User: The target is a ricin B lectin domain-containing protein from Streptomyces sp. CC53.

Target sequence: MRAAAEPVPAPHARTRLRIAATGRCVEIPDAEPAYGVQAREAACDGSAGQQWDVLMPYEGDRGRLQVRNTATGLCLRNSGTTKDREPVVQHRCDAGDRRQLWWLYTEDGTVGSLWDQDVVMILGLADWYEGEKGLPHSPRLATNHNYYNSSSFRLLFDGVLFDGRMAEAAERPS

Starting minibinder: MIVKRLLSETIDQPEDDDEDGEAEATYEVEVLDDDDNVIRTLELTVKVPVPPGVPEENVKYNLKINALHKIYEALRQ

Every structure and binding outcome discussed here is computed, not measured.

What does Q13F do to the binder in the first trial?

Model: It is predicted to be helpful. The starting design cannot be placed reliably on the target, whereas this variant can. Yet the binder's Phe13, in a loop, makes no consistent contact with the target, so the contacts don't explain the gain. Q13F is carried forward.

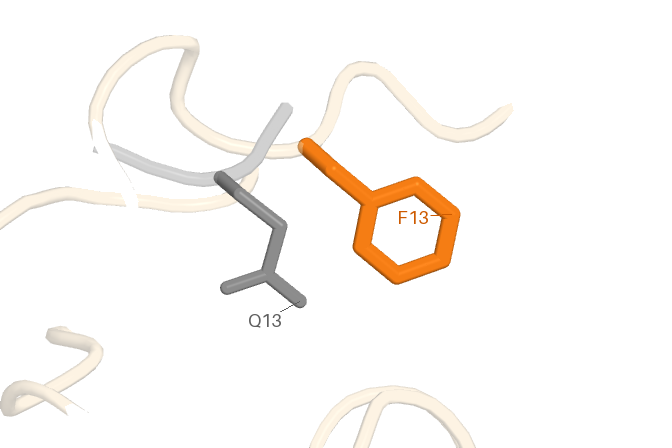
Q13F, with the old binder laid onto the new pose, the old side chain gray and the new one orange; target residues, blue in close-ups, are too distant to appear here. These views use one predicted model apiece and draw its polar contacts as dashes; the text counts only contacts that most of the models share.

User: What about adding N58I/Y61W/Y72L?

Model: Together these helix substitutions leave the modelled interaction about the same. The binder's Asn58 hydrogen-bonds to the backbone of target Tyr147, while Ile58 can only pack there, against Asn146, Tyr147 and Asn149. Trp61 loses the hydrogen bond that Tyr61 makes to target Asp108, but Leu72 gains contact with target Trp103 and Met166. The pose shifts, and gains and losses may cancel. The set is not kept.

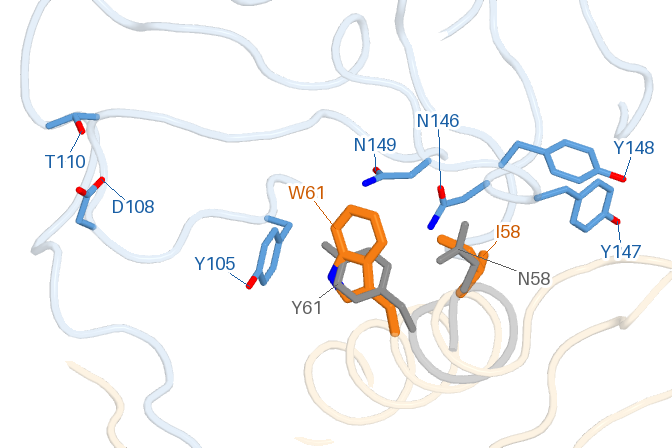
N58I and Y61W, with target residues including Asp108, Asn146, Tyr147 and Asn149.

User: How does V3K fare?

Model: It is predicted to be harmless, though no improvement. Neither valine nor lysine at this position in the binder's first strand holds a contact with the target. A salt bridge appears elsewhere, between binder Glu73 and target Arg98, without evident benefit. The best design so far still carries only Q13F.

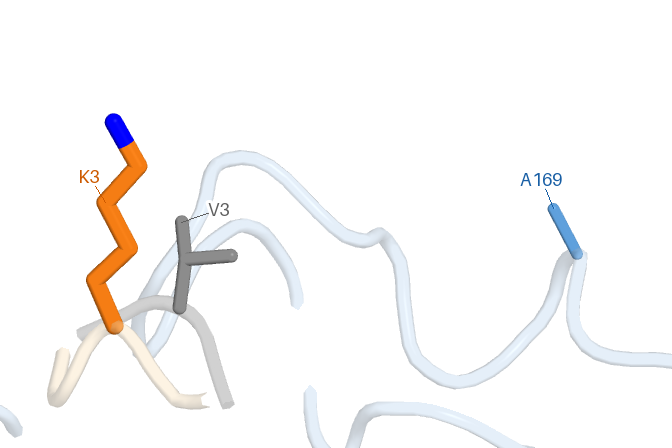
V3K, with target Ala169.

User: And M1Q?

Model: The modelled interaction gets weaker. Met1, at the binder's N-terminus, rests against target Arg165, and with glutamine the binder has no reliable placement. Methionine may suit the nonpolar stretch of the arginine side chain better than a polar amide does. Met1 stays.

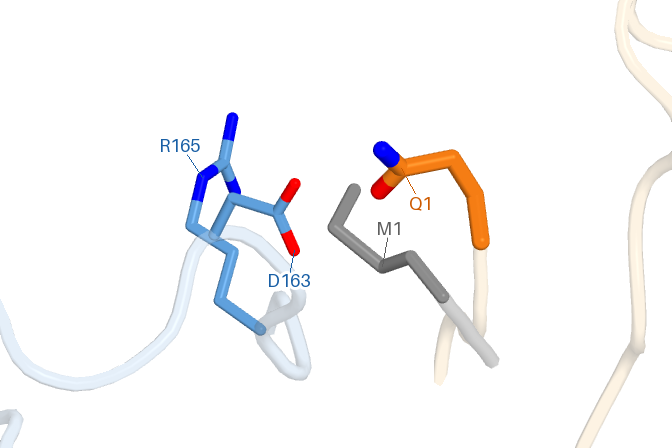
M1Q, with target Asp163 and Arg165.

User: What happens with Y72K?

Model: This substitution is predicted to be helpful. On the binder's helix, Tyr72 has no lasting contact with the target, and Lys72 only grazes target Arg62, Gly63 and Trp103, too little to explain the gain. The benefit may be indirect: binder Pro55 now meets target Tyr148, and binder Tyr61 trades its hydrogen bond to target Asp108 for packing against Tyr105 and Asn149, although other helix contacts disappear. Y72K joins Q13F.

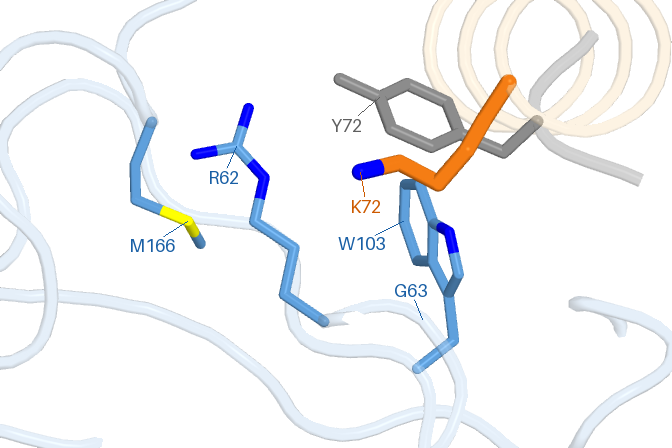
Y72K, with target Arg62, Gly63, Trp103 and Met166.

User: What does N62F do?

Model: It is predicted to be harmful. From the binder's helix, Asn62 hydrogen-bonds to both the backbone and the side chain of target Asn146. Phe62 lies against target His145 and Tyr147 instead, and binder Ile65 loses touch with target Trp115. An aromatic ring apparently cannot make up for a small amide with well-matched polar partners. Asn62 is retained.

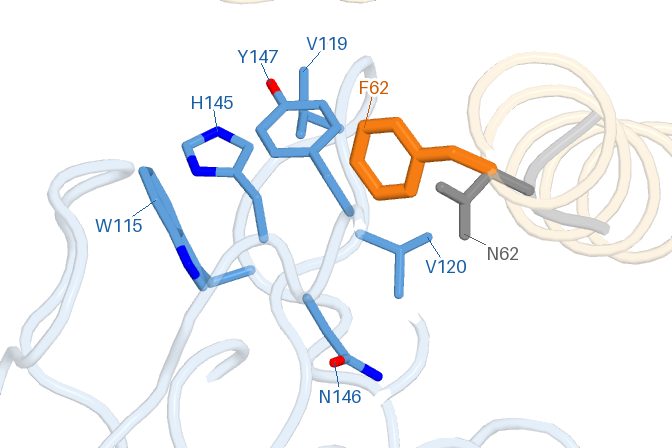
N62F, with target residues including Trp115, His145, Asn146 and Tyr147.

User: How about R5I?

Model: The modelled interaction gets much weaker. Arg5, in the binder's first strand, only brushes target Glu171, yet the isoleucine variant finds no dependable position on the target. Losing a positive charge near that glutamate could contribute, but so slight a contact doesn't explain so large an effect. The substitution is dropped.

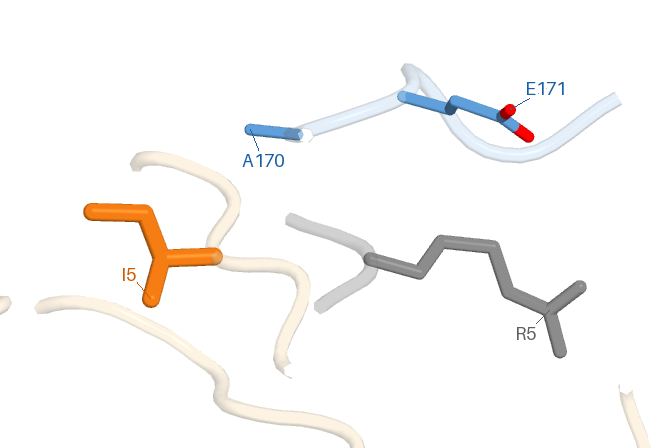
R5I, with the variant laid onto the earlier design's pose beside target Ala170 and Glu171.

User: And its neighbour, L6F?

Model: Here the modelled interaction gets stronger. The binder's Leu6 just reaches target Glu171 and Arg172, whereas Phe6 sits against Glu171. Binder Lys64 also gains a salt bridge to that glutamate. The broader ring may support the glutamate's carbon chain while leaving its charged end free to pair. The best design so far becomes L6F/Q13F/Y72K.

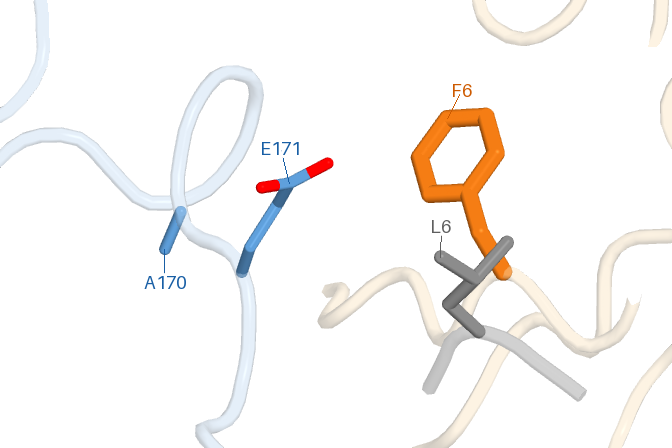
L6F, with target Ala170 and Glu171.

User: What comes of H69M?

Model: It is predicted to be harmful in this design. His69, on the binder's helix, lies against target Trp103 and Val119 and hydrogen-bonds to the backbone of Gln117. Met69 touches target Trp103, Leu114 and Val120 but lacks that bond, and binder Asn62 also loses a hydrogen bond to target Asn146. These polar losses seem to outweigh new backbone pairing between binder Lys4 and target Ala170 and Arg172. His69 stays.

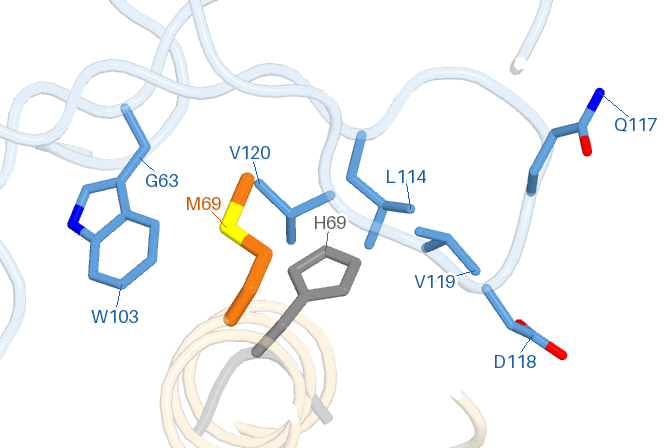
H69M, with target residues including Trp103, Leu114, Gln117, Val119 and Val120.

User: What is the result of Y61P/N62K/R76N?

Model: The combination is predicted to be very harmful, leaving no trustworthy placement. Beforehand, binder Tyr61 rests on target Asn149, binder Asn62 hydrogen-bonds to target Asn146, and binder Arg76 forms a salt bridge with target Asp61. Proline could distort the helix, lysine cannot reproduce the amide's bonding pattern, and asparagine lacks the charge for a salt bridge. Any of these could be responsible, and none is kept.

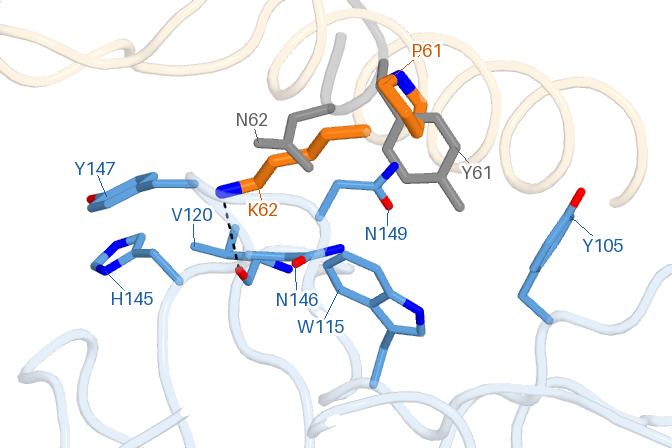
Y61P and N62K, with target residues including Tyr105, Asn146 and Asn149.

User: How does V3K/P51L/K72Y turn out?

Model: The modelled interaction gets stronger. In the binder's first strand, Val3 only skims target Ala170, while Lys3 settles against Ala169. Leu51, in a binder loop, keeps the contact that proline has with target Tyr147. Restoring binder Tyr72 gives up a salt bridge that Lys72 by now makes with target Glu168, but lays a ring against Trp103 and Met166, a plausible hydrophobic match.

Elsewhere, binder Phe6 and Lys64 lose their hold on target Glu171, and binder His69 loses its bond to target Gln117. No single substitution can take the credit, since V3K alone is neutral in an earlier design and P51L is untested alone. All three are carried forward.

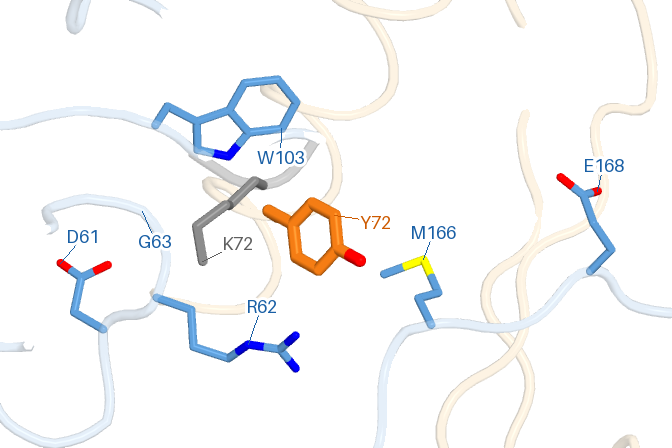
K72Y, with target residues including Trp103, Met166 and Glu168.

User: What does H69M do in this background?

Model: This time it is predicted to be harmless, with no net gain. The binder's His69 contacts target Trp103 and Val119, and Met69 keeps only Trp103. Meanwhile, binder Leu68 gains contact with target Trp103, and binder Arg76 with target Arg64. The histidine no longer has a bond to target Gln117 to lose, which may be why replacing it costs less now. The best design so far is unchanged.

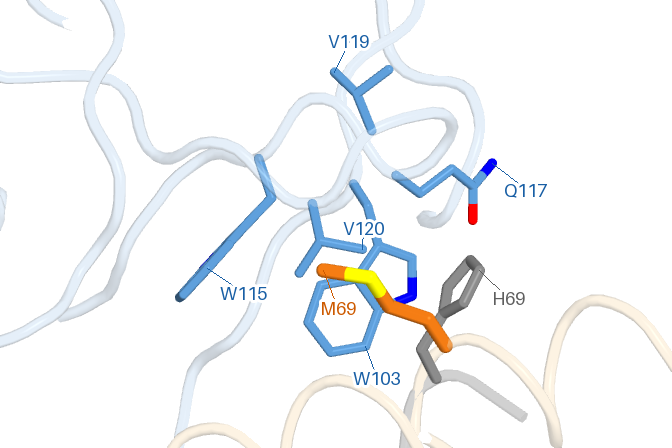
H69M, with target Trp103, Trp115, Gln117, Val119 and Val120.

User: And I2V/V54F/I65V?

Model: This set is predicted to be harmful. The binder's Ile2 nestles against target Met166 and pairs with the backbone of Ala167, and Val2 does neither. In a binder loop, Val54 touches target Tyr147 and Tyr148, while Phe54 touches Asn146 and Tyr147. On the helix, shortening Ile65 to valine keeps target Tyr105 and Trp115 but loses Trp103. The smaller side chains may fill their sites less well, but the pose also shifts and the effects cannot be separated. The set is discarded.

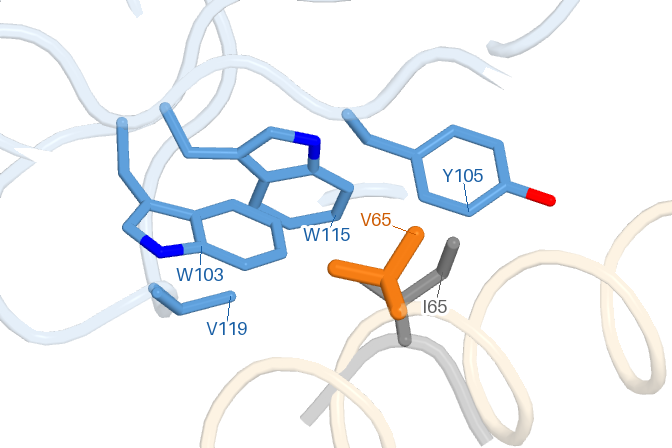
I65V, with target Trp103, Tyr105, Trp115 and Val119.

User: What about R5M?

Model: The modelled interaction becomes far weaker. In this design, binder Arg5 hydrogen-bonds to the backbone of target Ala170 and lies along Arg172, despite their like charges. Met5 bonds to Ala170 through its own backbone, but the pose shifts, and binder Asn58, Asn62 and Asn66 lose hydrogen bonds to target Tyr147, Asn146 and Val119, respectively. Since isoleucine also fares badly here, arginine may help set the orientation of the whole binder. Arg5 remains.

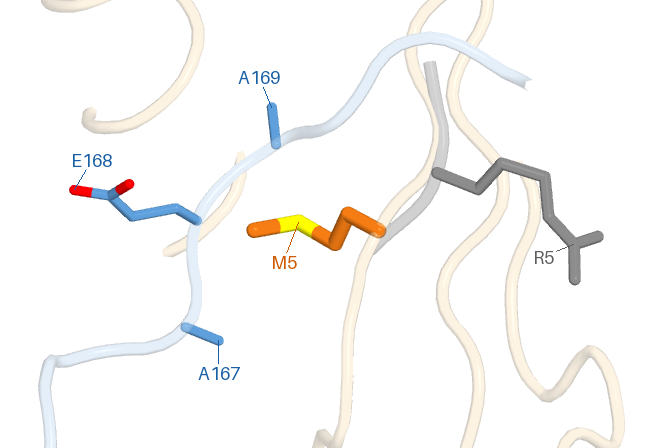
R5M, with the old binder laid onto the new pose beside target Ala167, Glu168 and Ala169.

User: What does V50L do?

Model: It is predicted to be very harmful. Val50, in the binder's third strand, makes only glancing contact with target Tyr147, yet the leucine variant cannot be placed with confidence. The contacts don't account for this. Perhaps the smaller, beta-branched valine better supports the strand that presents its neighbours to the target. Val50 is kept.

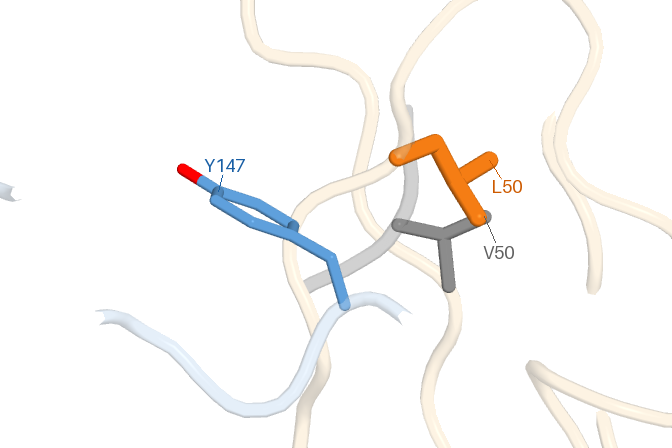
V50L, with target Tyr147.

User: Which design is best overall, and what does this target want from a binder?

Model: The best is V3K/L6F/Q13F/P51L, with position 72 back at its original tyrosine. Its modelled interaction is far stronger than that of the starting design, and its interface is predicted with confidence.

Final sequence: MIKKRFLSETIDFPEDDDEDGEAEATYEVEVLDDDDNVIRTLELTVKVPVLPGVPEENVKYNLKINALHKIYEALRQ

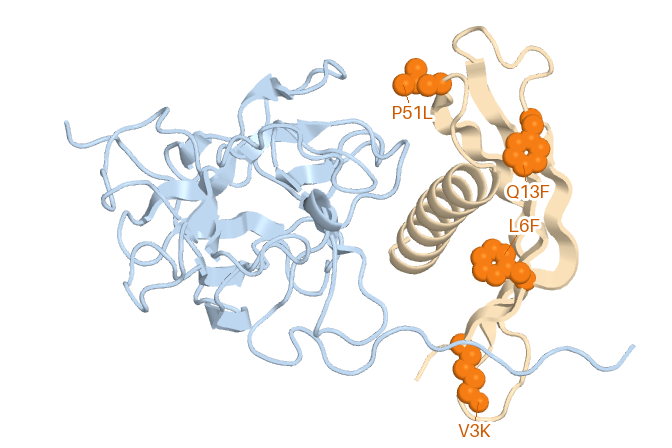
The whole final complex, with the target pale blue, the binder pale orange and the side chains that differ from the start as orange spheres.

The predictions favor a helix that combines nonpolar packing with well-placed polar groups. Binder Ile65, Leu68, His69 and Tyr72 cover the target's aromatic patch of Trp103, Tyr105 and Trp115, which appears to suit sizeable aliphatic or ring-bearing side chains. Small amides at binder positions 58, 62 and 66 hydrogen-bond to target loops at Tyr147, Asn146 and Val119, with the clearest evidence for Asn62. Binder Arg76 supplies a positive charge for target Asp61.

On either side of the helix, the models favor further anchors. Nonpolar binder residues Pro49, Leu51, Val54 and Pro55 gather around target Tyr147 and Tyr148. The binder's N-terminal stretch runs along the target from Met166 to Arg172, with Ile2 and Lys4 pairing backbone to backbone. Salt bridges there link binder Lys4 to target Glu168 and binder Glu30 to target Arg172.

On the binder, the predictions argue against replacing Arg5 with a hydrophobic residue, Asn62 with a bulky ring, Met1 with glutamine or Val50 with leucine. Less directly, they disfavor proline within the helix and trimming Ile2 and Ile65. They also favor keeping Phe13, which, like Val50, matters in the models despite having little or no contact with the target.